A helical minibinder against a histidine kinase dimerization domain

A helical surface that mixes aliphatic side chains with charges of both signs poses an awkward problem: a binder has to cover the hydrocarbon while leaving the charged groups either solvated or paired. The surface here belonged to a bacterial histidine kinase dimerization/phospho-acceptor domain-containing protein.

Target sequence: IPDFASRHDEIGHLSGSLREMTKALYSRIEAIESFAADVAHELKNPLTSLRSAVETLPRAKSDESRGRLLEVIQHDVRRLDRLISDISDASRLDA

Starting 91-residue minibinder: VGIIALFALIAAIAAAIAELEEILERLEEFIYDFGDGGDPDDDDDDEDDIFSRLSFIATRLKRIVRRLRAIIDALEKEKKEALRRRARLID

Predicted structure:
């Protein structure tokens, strides 16, 4: 008697948990596919901006110009860090 | 994840690594030249702050390249496993 009651409760709980895990897995798969479709554009923009800012640094003559370029570079680096975190999360979905 | 998405993602990351390595090279050249051309005793100026921030940025970019290479390695393993699964189903 206790075995059947315990098994029914655990099976019901496991079924609900499997649905929630399946829903989360579908969301992760869609995120990977959406990101993969846009990766070239998402990576290219901060890299193009970063390259332009770094190439401009030797021509900047004032501390103000250098400071503005530094802020652009830092912004692009932060954006790259975020994209890498997104890619890293997607790569951990291997099953 | 579809195998086509894995191929596309690996290619995009590899291209990003190549571009980042070029950017790093130019940044390190500037940092080297900036350090030589700067006033050695200029403690009151923002130049030490700028040099320090640029050096930190170069370090972060090197770490970004390392992270991207690790991600490529993980994606290459996932690609090989997906191909093995298909080969077993055919066999």
């Amino acid at each position: 008697i206790p075995d059947f009651a315990s098994r029914h409760d655990e099976i019901g709980h496991l079924s609900g948990s499997l649905r929630e895990m399946t829903k989360a897995l579908y969301s992760r798969i869609e995120a990977i596919e959406s990101f993969a479709a846009d990766v070239a554009h998402e990576l290219k923009n901060p890299l193009t901006s970063l390259r332009s800012a770094v190439e401009t640094l030797p021509r900047a003559k004032s501390d103000e110009s250098r400071g503005r370029l530094l802020e652009v570079i830092q912004h692009d680096v932060r954006r790259l860090d975020r994209l890498i975190s997104d890619i890293s999360d997607a790569s951990r979905l291997d099953a | 994840v579809g195998i086509i998405a894995l191929f596309a993602l690996i290619a995009a990351i590899a291209a990003a690594i190549a571009e980042l390595e070029e950017i790093l090279e130019r940044l390190e050249e500037f940092i080297y030249d900036f350090g030589d051309g700067g006033d050695p005793d200029d403690d009151d100026d923002d130049e030490d702050d700028i040099f320090s921030r640029l050096s930190f940025i170069a370090t972060r970019l090197k770490r970004i390249v390392r992270r991207l290479r690790a991600i490529i390695d993980a994606l290459e393993k996932e690609k090989k496993e997906a191909l093995r699964r298909r080969a077993r189903l055919i066999d």

All the structures were models, and every effect on binding was computed from them rather than measured.

The binder began with two helices on the target. The first laid L9, L20, I23 and F30 along the stretch from target F35 to P58, and the second ran I50, I57, L61, I64 and I71 from target R66 to S88. Each candidate was made from, and compared with, the best design so far, called the template.

The first candidate, I13L with I50E and R53I, left predicted binding unchanged. L13 reached target I87 more fully, and E50 added a salt bridge to target R66, but also sat near the like charge of target D63. I53 lost the arginine's hydrogen bond to target Q74. Gains and losses may have cancelled.

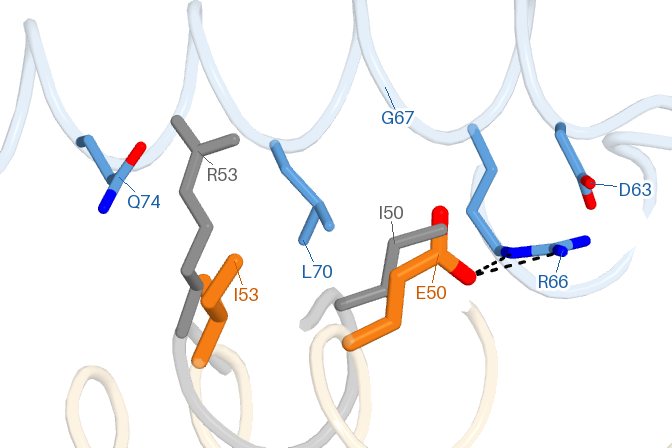
I50E and R53I near target D63, R66, L70 and Q74, with old side chains gray, new ones orange and target residues blue. Only one of the repeated predictions is pictured each time, with dashes for its possible hydrogen bonds; the description keeps to bonds found in a majority of the models.

R53I with I64L ranked level with the template. I53 kept its contact with target L70 without bonding to Q74, while L64 added target L80 to its neighbours D81 and I84. The hydrogen bond therefore looked dispensable.

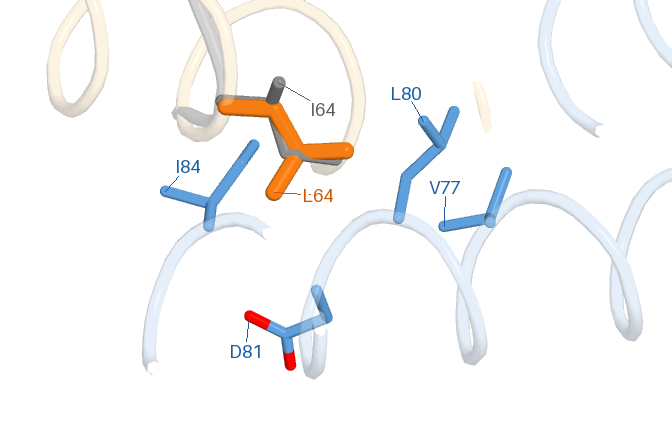
I64L beside target L80, D81 and I84.

L27I, R67M and I71L together gave a poorer predicted binder. I27 still met target V54 and M67 still met target I84, but L71 lost target S88, keeping only I87. Either altered branching or the missing charge at 67 could have been responsible.

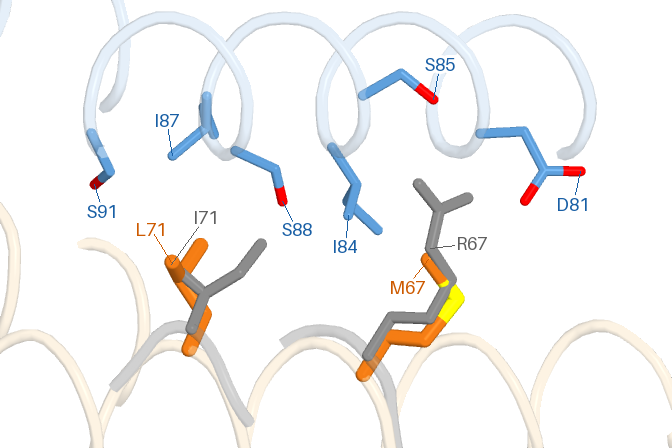
I71L and R67M facing target I84, I87 and S88.

R26V with R67M came out behind in the prediction. Valine touched target V54 but gave up the arginine's salt bridge to target E55, and methionine again stayed on target I84. Nonpolar contact apparently did not make up for removing these arginines, though their shares could not be separated.

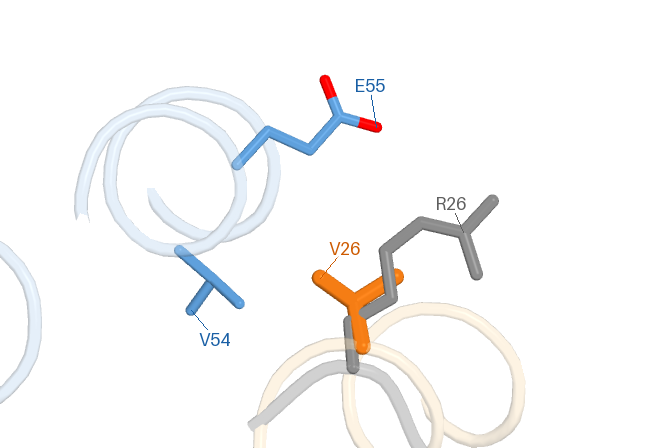
R26V next to target V54 and E55.

With A12I, L75S and R85I, predicted binding was reduced. The larger I12 settled against target A36 and A40, S75 lost a glancing contact with target S91, and position 85 remained off the interface. These contacts did not readily explain the decline.

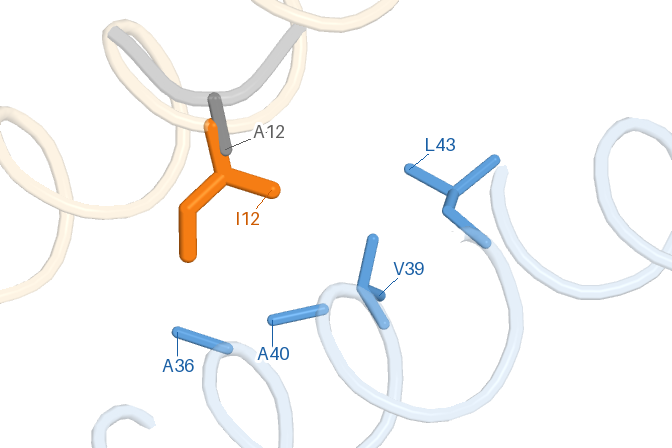
A12I among target A36, V39, A40 and L43.

The candidate carrying I23D, R53Y and R67M ranked far lower. It could not be placed reliably on the target, so its contacts were unknown. I23 had nestled among target L50, R51 and V54, and the cost of burying a carboxylate there made D23 the leading suspect.

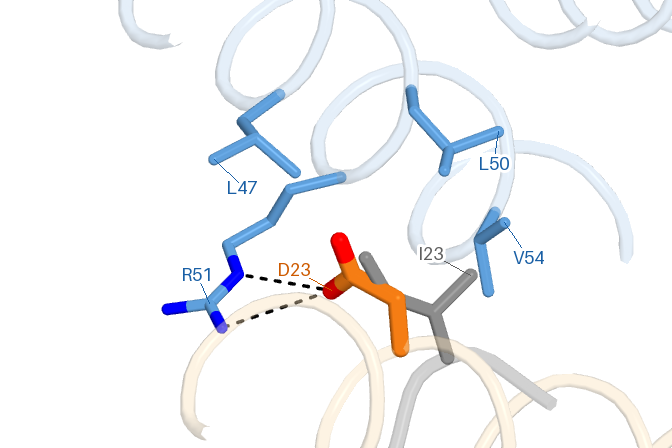
The site of I23D, with target L47, L50, R51 and V54.

L27K, I50L and R60L made no appreciable difference to the prediction. K27 left target V54, L50 kept target L70 but not R66, and L60 stayed on target V77 without the salt bridge to D81. The whole binder shifted, its N-terminus gaining backbone hydrogen bonds to target E33 as binder L9 lost its packing, which blurred the individual effects.

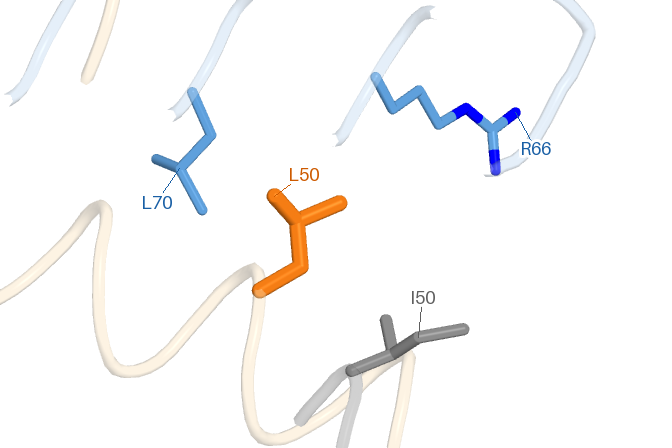
I50L near target R66 and L70, with the old binder superimposed on the new pose.

Predicted binding held steady with L20N and E78M. Asparagine still lay against target L47, and position 78 exchanged a light touch on target S91 for packing against target I32. Elsewhere, binder L6 also reached that isoleucine, while binder L9 lost target F35.

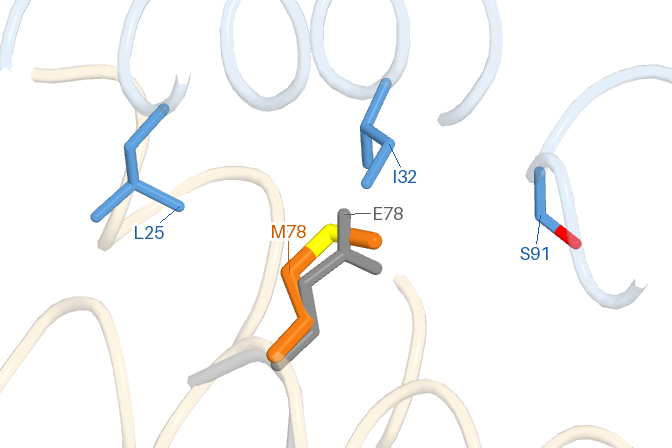
E78M with target L25, I32 and S91, the old binder overlaid on the new pose.

F34M, L68I and R85M produced what was expected to be a weaker binder. M34 lost the ring's contact with target R66, and M85 only grazed target L25. I68 retained target I84, but binder I64 slipped off it. Thinner packing in either region might have accounted for the result.

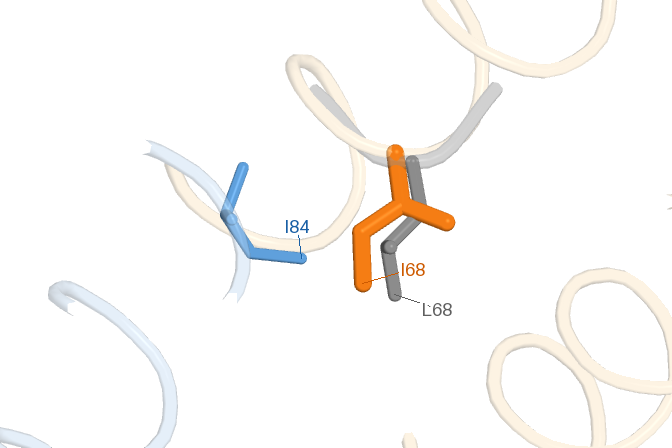
L68I against target I84, with the old binder aligned to the new pose.

Combining I23D, I50K and R60K sharply reduced predicted binding. D23 formed a salt bridge with target R51 but abandoned target L50 and V54. K50 added contact with target D63, and K60 lost the bridge to target D81. Both candidates containing I23D had now fallen steeply, suggesting that an ion pair could not replace hydrophobic packing at this position.

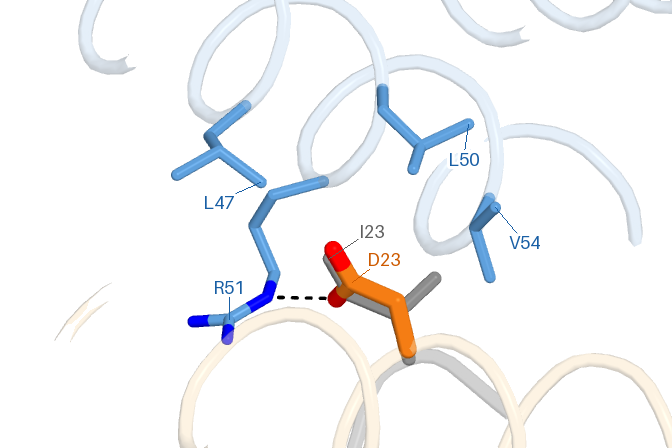
I23D amid target L47, L50, R51 and V54.

E19Q with R60H came out about even in the prediction. Q19 kept target L47 but no longer paired with target R51. H60 stayed on target V77 and met D81 through a hydrogen bond instead of a salt bridge. Neither original ion pair seemed essential.

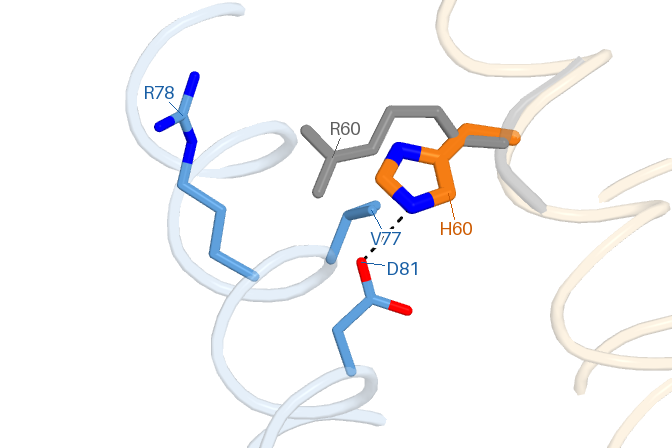
R60H alongside target V77, R78 and D81.

E22F, F30M and R67E made a much poorer predicted binder. F22 replaced a salt bridge to target R51 with simple packing, while M30 kept target L57 and P58 and added V54. E67 left target I84 and brought negative charge close to target D81. Binder R26 also lost its bridge to target E55, so the damage was plausibly electrostatic.

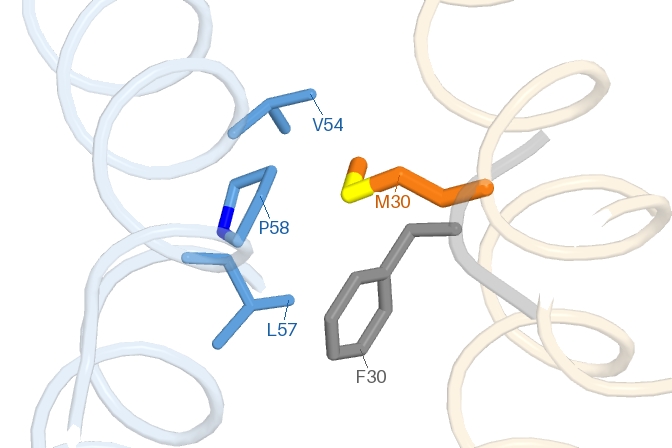
F30M beside target V54, L57 and P58.

With I17V, D46R and I64L, predicted binding was improved. Position 17 had no lasting target contact either way, and L64 met target D81 and I84 as isoleucine had. D46, however, had sat near the like charge of target D63, whereas R46 packed against it and formed a salt bridge. That reversal was the likeliest cause, although it was never tested alone. All three mutations entered the template.

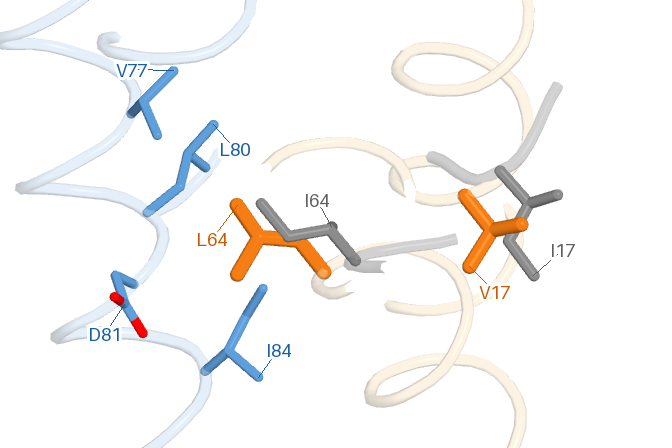
I64L and I17V, shown with target V77, L80, D81 and I84.

R53I with R67D ranked lower than this new template. There, R67 lay on target I84, paired with D81 and hydrogen-bonded to S85; aspartate merely brushed I84. I53 again lost the bond to target Q74, but that had been tolerated earlier, pointing to position 67.

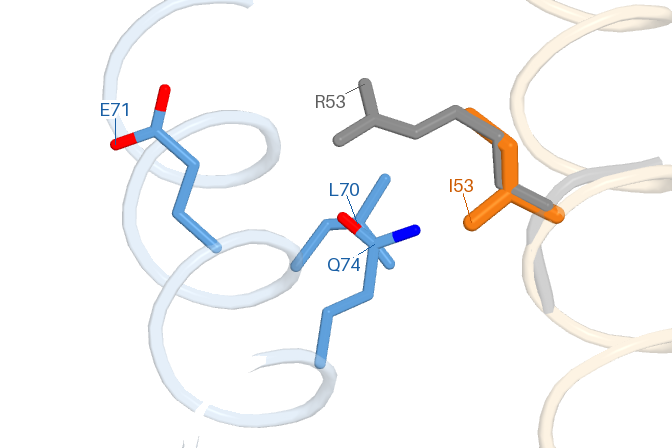
R53I near target L70, E71 and Q74.

V1S with E78K came out ahead in the prediction. Residue 1 only skimmed target E33 in either form. E78 had made no stable contact, but lysine donated a hydrogen bond to the backbone of target S91 and rested against target A95. Its long chain and terminal amine probably supplied the gain, and both mutations were carried forward.

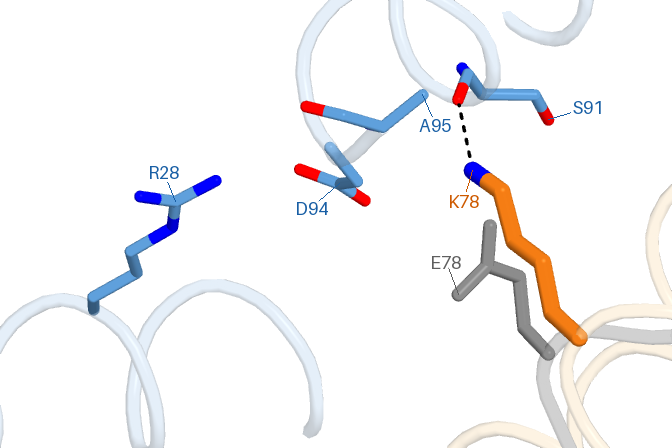
E78K with target R28, S91, D94 and A95.

G2L and A70E left the ranking essentially unchanged. L2 made only fleeting contact with target I32, and position 70 stayed clear of the target before and after, consistent with both being peripheral.

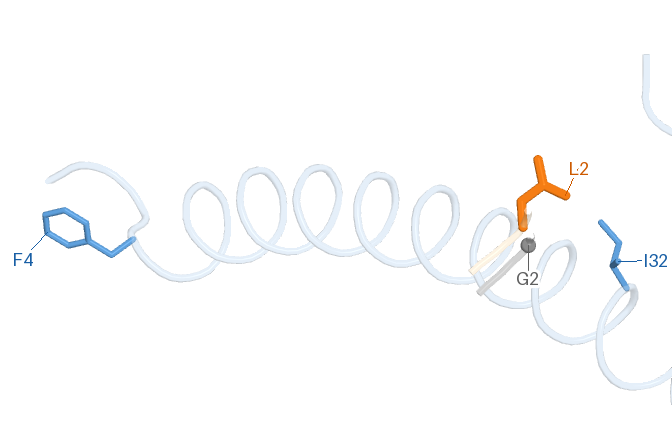
G2L near target F4 and I32.

L6F, F30I and L75Y yielded a comparable predicted binder. F6 remained out of contact, and I30 kept target P58 while trading L57 for V54. Y75 turned a marginal contact with target S91 into packing and a backbone hydrogen bond, but binder I50 lost target L70, perhaps offsetting it.

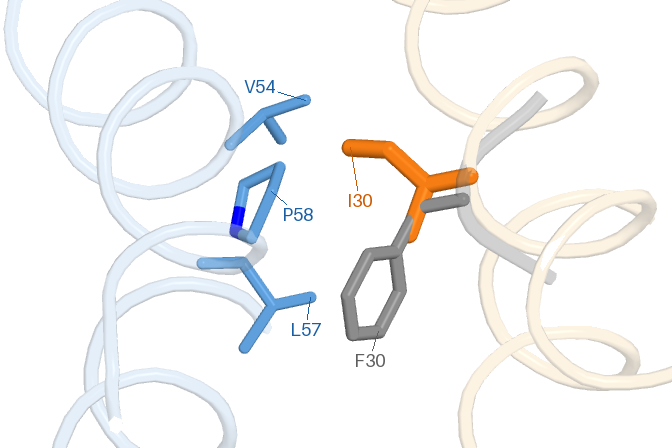
F30I facing target V54, L57 and P58.

The best design was thus the template carrying V1S, I17V, D46R, I64L and E78K. It ranked higher than the start and had a confidently modelled interface.

Final sequence: SGIIALFALIAAIAAAVAELEEILERLEEFIYDFGDGGDPDDDDDREDDIFSRLSFIATRLKRLVRRLRAIIDALEKKKKEALRRRARLID

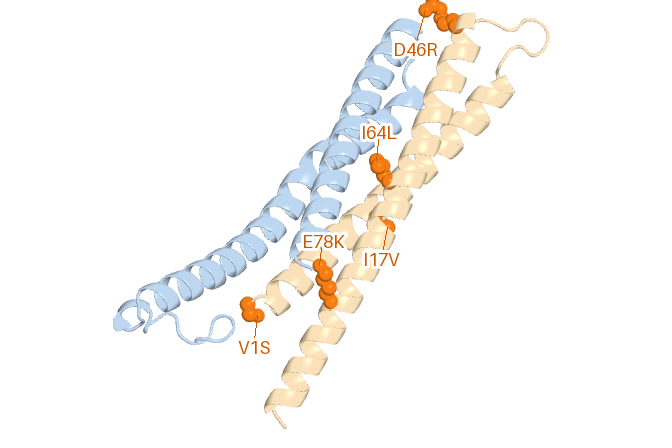
The final complex, with the target pale blue, the binder pale orange and the mutated side chains as orange spheres.

Overall, the predictions favored a hydrophobic seam flanked by complementary charges. On the first helix, binder I23 appeared to need a nonpolar side chain against target L50 and V54, with binder L9 and F30 extending the seam. On the second, aliphatic residues at 54, 57, 61, 64, 68 and 71 covered the target from L70 to S88. The preferred designs placed long basic side chains around this core: arginine at 46 for target D63, arginine at 67 for target D81 and S85, and lysine at 78 for the target S91 backbone. Binder positions 19, 53 and 60 appeared more forgiving.

Since mutations always came in groups, these assignments remained inferences. The predictions argued most clearly against aspartate at binder position 23, against acids facing target D63 or D81, and against replacing binder R67, since every candidate lacking it ranked lower.